# Side-chain changes in a nanobody against a DUF4252 domain protein

Target, a DUF4252 domain-containing protein from Ekhidna sp.: MKKFVLTVMILSITSLAFSQQVVSKYMDKYESDETFTKVSVSSKMFSLFSEMEGSEEDEKLFYDITSKLKGMKVIASEKVSSPKEMYDGAVSDVEKAGFEELMTVKDAEENVKISIREKGGIIEELILVAGGKEKFAMVSIYGEIDLKQISKLASLMRVNQLKYLENIDKAID

Starting nanobody: QVQLVESGGGLVQAEGSLRLSCLVSGDLFAIGVLGWYRQAPGKQREFVARINMFGDTEYADSVRGRFTISKDNSKKTLYLQMGSLQPEDTAVYYCRLFFARTYWGQGTQVTVSS

This is the structural model for those sequences.
């Protein structure tokens, strides 16, 4: 009886430990570096959002989109001395963690890579890595991810790097 | 609780410049969508400029090339540098932050005389 309960708890712990582990590694590495902004939005916070009905269209859309998310973590800086090296390293860490590339966008201002990890046909985590001109950002979204909803969230949050997902979302439907 | 306080408005002659500031007292500054909106007498509030958590900017066509939005996460301050000002830029300018909820400042008056 105790052994079964302990096994279930270990599996639950290891599941949580694997979620968002790449972005958490970066947040830990730069914990004391004040040039990096680090934000974590918990599943509890997302649960509270889903219970709130906003009066404005953007608020209602935000709550609807985030109702199935379990967490979001962000690390970003606009004062990075070697942004290409940091981008390349982060992309490598994401690939080593078993993520599959969804898209790469490269232009004169920045490189962006969006990767996903699926389980049982459901996207459970999406990671965006961006690097350019003294900038670095990594965004991890965890939960039951629907690319249609992520595209709407990107539009709502004005993340131009993810606008391309609108076409993929329509193709999937 | 998120509070937004605009400053830097005033009276300026045409072709002049002003810099608006918006001090934000909440922790959502770094990840929210920040923007400037304006409302002229008898008109609806309209979008001027916005900046996202990555620093990507968007501008209304009427101000593109003349106005520059920027932010400083360490100071939790949003800026609007306004150049080549014209009488049609006269309005109350509002700071906005969006993350889950929309937060508005009280506004600062900008008056451009001919």
């Amino acid at each position: 009886m105790k052994k079964f309960v302990l096994t279930v708890m270990i599996l639950s712990i290891t599941s949580l430990a694997f979620s968002q582990q790449v972005v958490s590694k970066y947040m830990d590495k730069y914990e004391s570096d004040e040039t990096f902004t680090k934000v974590s939005v918990s599943s509890k916070m997302f649960s509270l959002f889903s219970e709130m009905e906003g009066s404005e269209e953007d608020e209602k859309l935000f709550y609807d989109i985030t109702s199935k998310l379990k967490g979001m973590k962000v690390i970003a800086s606009e004062k990075v001395s070697s942004p290409k090296e940091m981008y390349d390293g982060a992309v490598s860490d994401v690939e080593k963690a078993g993520f599959e590339e969804l898209m790469t966008v490269k232009d004169a201002e920045e490189n962006v890579k969006i990767s996903i990890r699926e389980k049982g046909g459901i996207i459970e985590e999406l990671i965006l890595v961006a690097g350019g001109k003294e900038k670095f950002a990594m965004v991890s979204i965890y939960g039951e991810i629907d690319l249609k909803q992520i595209s709407k969230l990107a539009s709502l949050m004005r993340v131009n790097q993810l606008k391309y997902l609108e076409n993929i979302d329509k193709a999937i439907d | 609780q998120v509070q937004l306080v605009e400053s830097g408005g005033g009276l300026v002659q045409a072709e002049g410049s002003l810099r608006l500031s918006c001090l934000v007292s909440g922790d959502l500054f770094a990840i929210g969508v920040l923007g400037w909106y304006r409302q002229a007498p008898g008109k609806q509030r309209e979008f001027v400029a916005r900046i996202n958590m990555f620093g990507d900017t968007e501008y209304a066509d009427s101000v593109r090339g003349r106005f520059t939005i920027s932010k400083d996460n360490s100071k939790k301050t949003l800026y609007l540098q306004m150049g080549s000002l014209q009488p049609e830029d006269t309005a109350v300018y509002y700071c906005r932050l969006f993350f889950a909820r929309t937060y508005w400042g009280q506004g600062t008056q900008v008056t451009v005389s001919s």

The site combines helices carrying the target's Phe49, Phe62 and Met157, strands carrying Val39, Met72 and Val139, and a loop around Arg158. The nanobody meets it with all three CDRs and is numbered sequentially along its chain. All structures, and all verdicts on whether binding rises, falls or holds, come from computation rather than measurement. Each variant is built on and compared with the current lead, initially the starting nanobody.

## R50G + A100I

Binder Arg50, in CDR2, rests against the like-charged target Arg158, while Ala100, in CDR3, contacts target Phe49 and Phe62. With glycine and isoleucine in their places, the variant is predicted to bind much worse. Gly50 has no stable partner. Ile100 keeps both aromatic contacts, but neighbouring binder Phe99 loses them, which suggests crowding, although either change could be responsible.

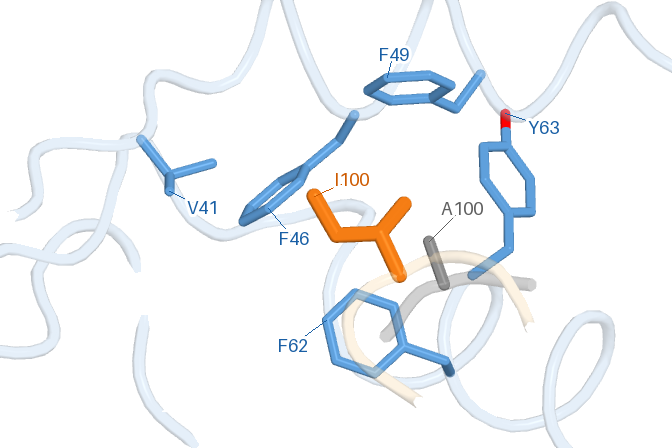
A100I beside target Phe46, Phe49 and Phe62, with the old side chain gray, the new one orange and target residues blue. Only one of the repeated predictions is pictured each time, with dashes for its possible hydrogen bonds; the discussion ignores those that don't recur across predictions.

## F54R + F98M

Binder Phe54, in CDR2, lies on target Ala137, Val139 and Val159. Phe98, in CDR3, touches target Asp58, Glu59, Phe62, Leu156 and Met157. Substituting arginine and methionine is predicted to be very harmful. The complex cannot be modelled reliably, so the new contacts are unknown. A charge on a nonpolar patch and the loss of a rigid ring are both plausible costs.

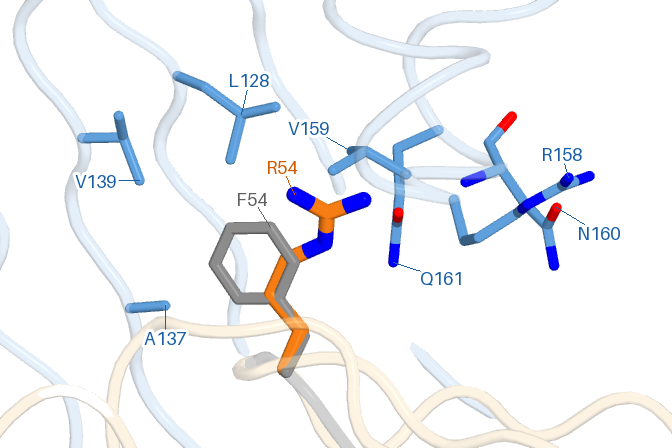
F54R, overlaid on the earlier design's pose, near target Ala137, Val139 and Val159.

## F98W + A100V

This variant enlarges two CDR3 residues, Phe98 and Ala100, which both touch target Phe62. It is predicted to bind far worse, and its placement on the target is uncertain. The extra bulk may be more than the helical surface can accommodate.

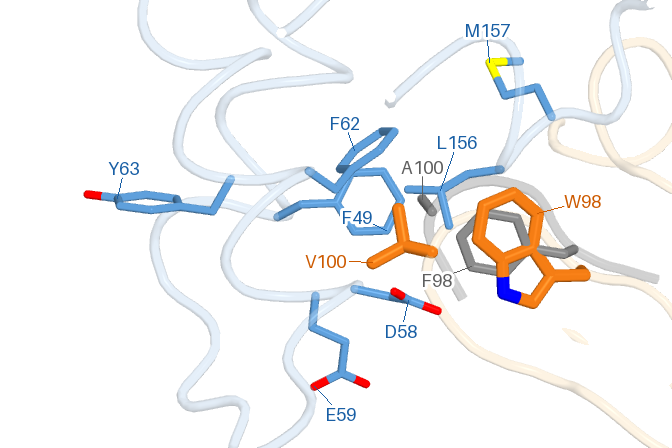
F98W and A100V with target Phe49, Phe62 and Met157.

## D56N + A100P

Binder Asp56, in CDR2, hydrogen-bonds to target Gln161 but sits near the like-charged Glu110. It becomes asparagine, while Ala100, against target Phe49 and Phe62, becomes proline. The pair is predicted to be harmful. Asn56 only grazes target Arg158, Asn160 and Gln161, and Pro100 retains the alanine's contacts. The lost hydrogen bond or proline's constraint on the loop could explain the decline.

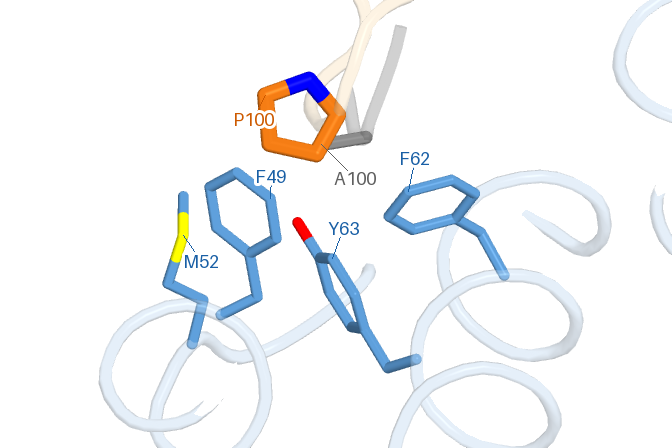
A100P near target Phe49, Met52 and Phe62.

## F54L + G55A

Binder Phe54, on target Ala137, Val139 and Val159, shrinks to leucine, and Gly55, which brushes target Glu78 and Lys135, gains a methyl group. This variant is predicted to bind better and becomes the current lead.

The Leu54 backbone hydrogen-bonds to target Lys135, and Ala55 rests on Glu78. Nearby, binder Met53 reaches target Val139, and binder Asp56 forms a salt bridge with Lys135. CDR2 appears to settle more closely onto the strands, though neither change can be credited alone.

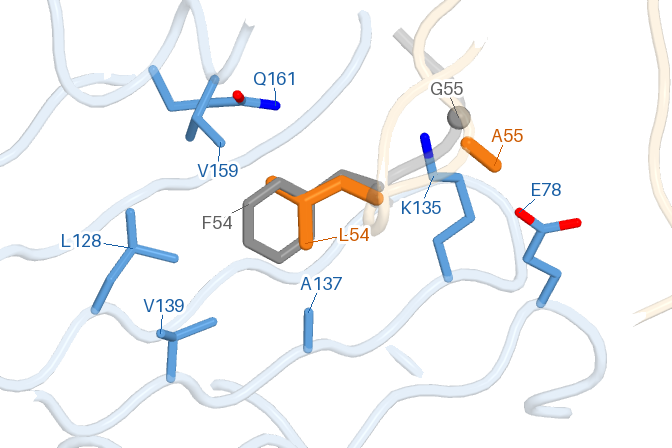
F54L and G55A among target Glu78, Lys135, Val139 and Val159.

## L28F + F99V

Binder Leu28, in CDR1, has no consistent partner, whereas Phe99 nestles among target Phe46, Phe49, Phe62, Met72 and Met157. With phenylalanine at 28 and valine at 99, the nanobody is predicted to bind worse. Phe28 picks up target Met45 and Phe49, but Val99 only skims Phe62 and Met157. The added CDR1 contact probably cannot make up for vacating this hydrophobic pocket.

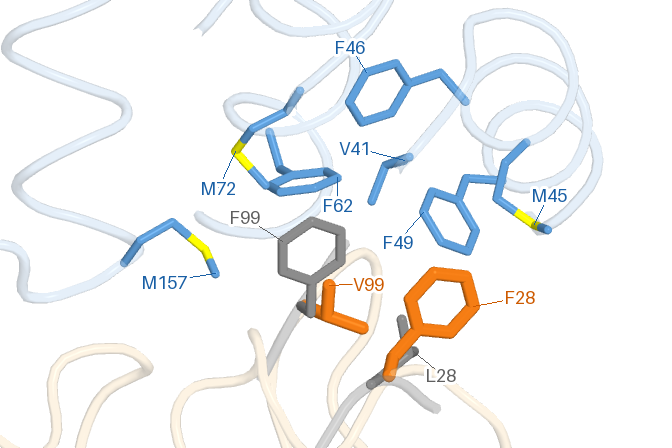
F99V and L28F with target Met45, Phe49, Phe62 and Met157.

## M53L + D56N

Binder Met53, touching target Val139, becomes leucine. Asp56, which pairs with target Lys135 and Gln161 but lies close to Glu110, becomes asparagine. Together the changes are predicted to be helpful, and both pass into the current lead.

Leu53 makes only light contact, with target Val74, Val139, Met157 and Val159, and binder Leu54 gains target Leu128. Asn56 gives up the salt bridge but hydrogen-bonds to both Glu110 and Gln161, plausibly turning repulsion into attraction. D56N fared differently alongside A100P, so its value may depend on the surrounding residues.

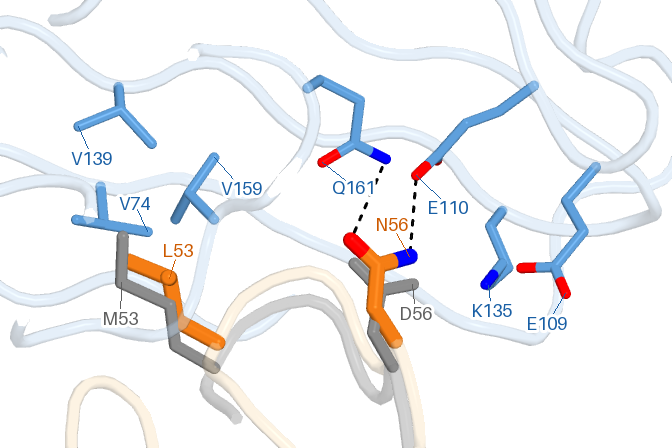
D56N and M53L with target Glu110, Val139 and Gln161.

## L53K + N56W

Lysine replaces binder Leu53, loosely set against target Val74, Val139, Met157 and Val159, and tryptophan replaces Asn56, the partner of target Glu110 and Gln161. The result is predicted to bind much worse, with no dependable binding geometry. Lysine would bring charge into nonpolar surroundings, and tryptophan is unlikely to reproduce the small amide's hydrogen bonds.

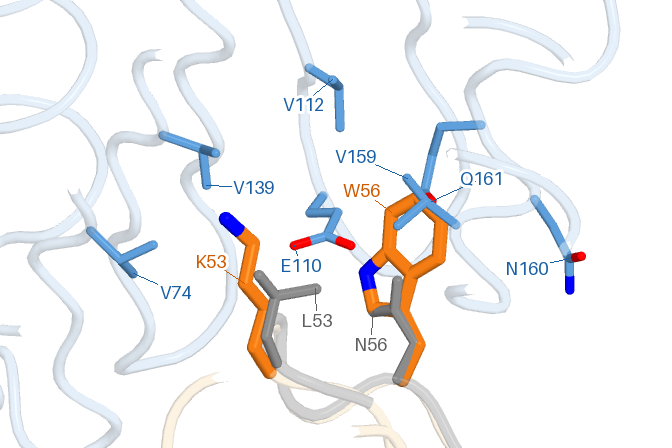
L53K and N56W, overlaid on the earlier design's pose, near target Val74, Glu110 and Gln161.

## A100G

Binder Ala100 presses its methyl group against target Phe49 and Phe62. Removing that group is predicted to be helpful, and Gly100 joins the current lead. The glycine only brushes target Phe49, Glu59 and Phe62, while binder Arg101 gains contact with Phe49. Less bulk, or greater backbone freedom, may let the rest of CDR3 fit better.

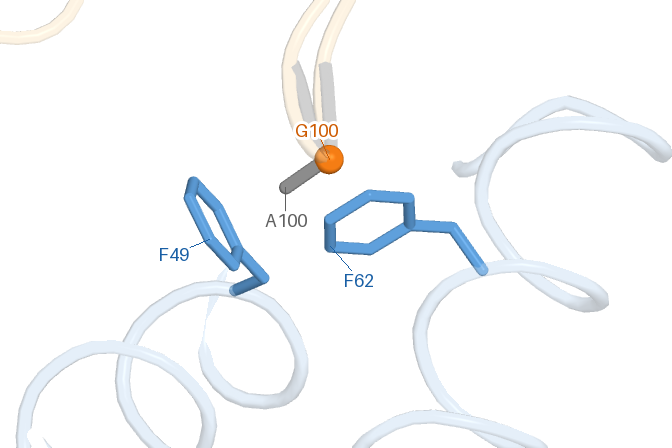
A100G beside target Phe49 and Phe62.

## D27E + L54R

Binder Asp27, in CDR1, grazes target Val39, and Leu54 sits on target Leu128 and Val159. Changing them to glutamate and arginine is predicted to be very harmful. Glu27 remains peripheral. Arg54 forms a salt bridge with target Glu110, but binder Asn56 loses its hydrogen bonds and Ala55 leaves target Glu78. The new ion pair seems to come at the expense of the loop's wider fit.

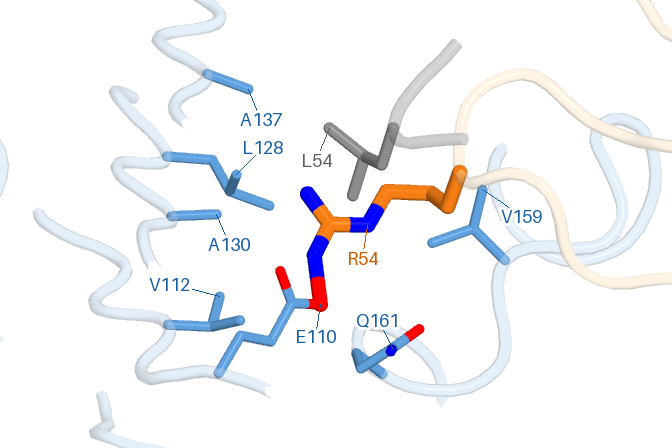
L54R near target Glu110, Leu128 and Val159.

## G100I

Binder Gly100, in light contact with target Phe49, Glu59 and Phe62, becomes isoleucine. This variant is predicted to bind far worse. Ile100 itself engages target Phe46, Phe49 and Phe62, but binder Phe98 loses target Met157 and binder Phe99 loses Phe49. A large side chain here apparently displaces its neighbours, which may also have contributed to the R50G + A100I result.

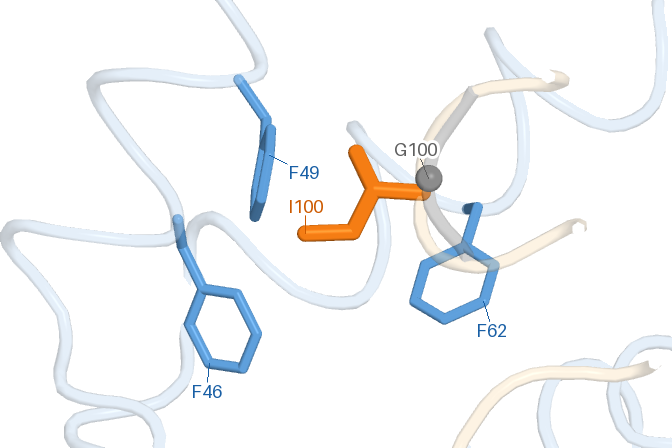
G100I against target Phe46, Phe49 and Phe62.

## F98I

In the current lead, binder Phe98 contacts target Asp58, Phe62 and Met157. Isoleucine in its place is predicted to be harmful. Ile98 holds no lasting contact, and binder Ala55 also loses target Glu78. Hydrophobicity alone seems insufficient: the shorter, branched side chain probably cannot span the same surface as the ring.

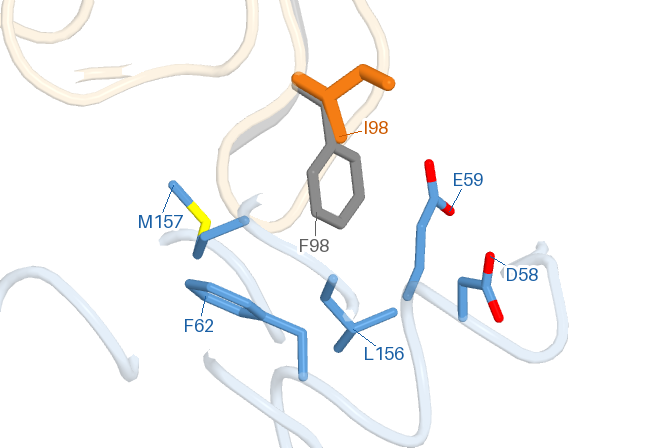
F98I with target Asp58, Phe62 and Met157.

## L54Y + F98L

Tyrosine replaces binder Leu54, on target Leu128 and Val159, and leucine replaces Phe98, on target Asp58, Phe62 and Met157. The nanobody is predicted to bind much worse, and no trustworthy model of the complex emerges. Position 54 held a ring in the starting design, so the trouble may lie in the added hydroxyl, the missing ring at 98, or both.

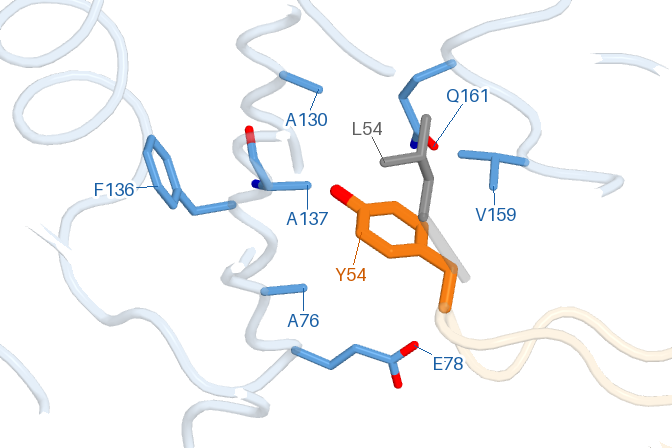
L54Y near target Glu78, Ala137 and Val159.

## L54Q + F99L

Here binder Leu54 trades its nonpolar tip, against target Leu128 and Val159, for an amide. Phe99, surrounded by target Val41, Phe46, Phe49, Phe62, Met72 and Met157, becomes leucine. The combination is predicted to be very harmful and leaves the binding mode unresolved. Each change could weaken a separate hydrophobic anchor.

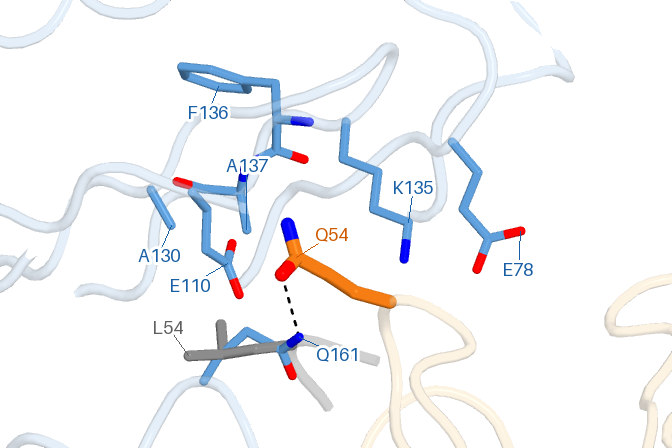
L54Q near target Glu110, Ala130 and Ala137.

## L54D

Binder Leu54, covering target Leu128 and Val159, becomes aspartate. With this single change, the variant is predicted to bind far worse. Asp54 hydrogen-bonds to target Gln161, but binder Asn56 loses target Glu110 and Gln161, and binder Ala55 loses Glu78. As with arginine, a charged group finds a polar partner while its neighbours lose theirs, suggesting that nonpolar contact at 54 holds CDR2 in place.

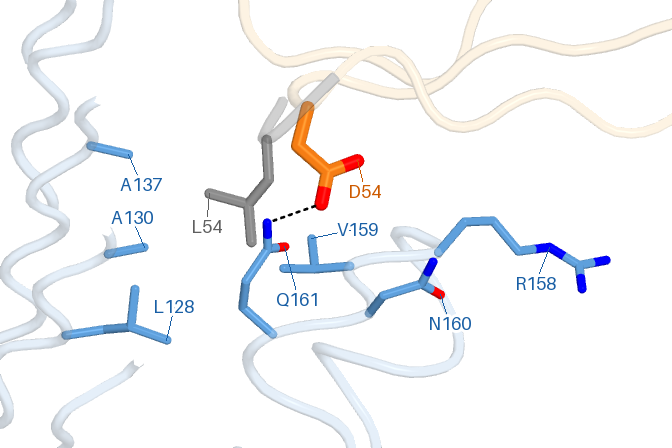
L54D with target Leu128, Val159 and Gln161.

## F98Y + F99S

Binder Phe98, on target Asp58, Phe62 and Met157, gains a hydroxyl, and Phe99, in the pocket lined by target Phe46, Phe49 and Phe62, becomes serine. The pair is predicted to be very harmful. Tyr98 touches target Leu156 and Met157, while Ser99 merely skims Phe62. Binder Ile31 also loses target Val39, and Leu54 loses Val159. Emptying the pocket is a likely cause, although the tyrosine may contribute.

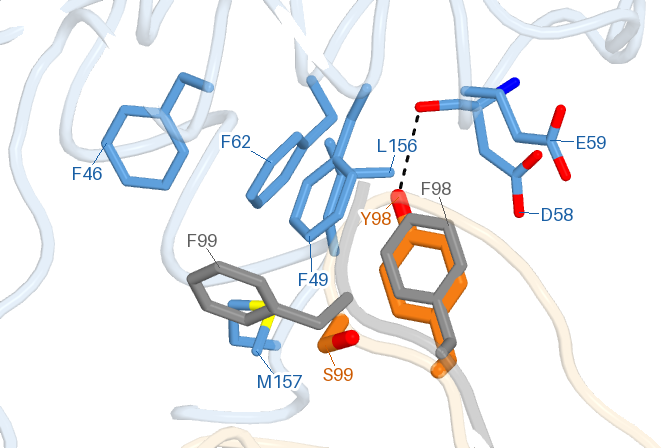
F98Y and F99S among target Phe46, Phe49, Phe62 and Met157.

## The resulting design and what the target favors

The best design carries M53L, F54L, G55A, D56N and A100G. It is predicted to bind far better than the starting nanobody, and its interface is modelled with confidence.

Final sequence: QVQLVESGGGLVQAEGSLRLSCLVSGDLFAIGVLGWYRQAPGKQREFVARINLLANTEYADSVRGRFTISKDNSKKTLYLQMGSLQPEDTAVYYCRLFFGRTYWGQGTQVTVSS

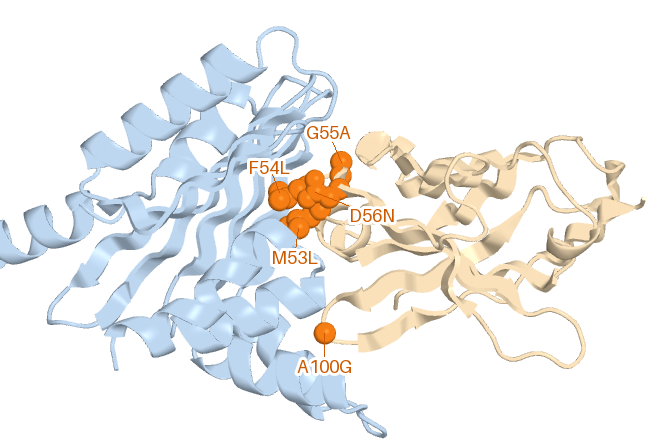
The final complex, with the target pale blue, the binder pale orange and side chains that differ from the start as orange spheres.

In CDR3, the predictions favor phenylalanine at binder positions 98 and 99, the first against target Phe62 and Met157 and the second in the pocket around Phe46, Phe49 and Met72. Every variant replacing either ring is predicted to bind worse, though only position 98 is tested alone. Position 100 does best as glycine.

In CDR2, they favor leucine at 54 against target Leu128 and Val159, accompanied by leucine at 53, alanine at 55 and a neutral asparagine at 56 that hydrogen-bonds to target Glu110 and Gln161. These residues arrive in pairs, so their individual shares are uncertain. Binder Val33, Arg50, Asn52 and Glu58 gather around target Arg158, and Leu28 and Ile31 add nonpolar contacts, but none of these is probed by itself.

The predictions argue against bulk at 100, charged or polar side chains at 54 and smaller residues at 98 or 99. At this site, a new contact appears to be worth little when it costs neighbouring residues their own.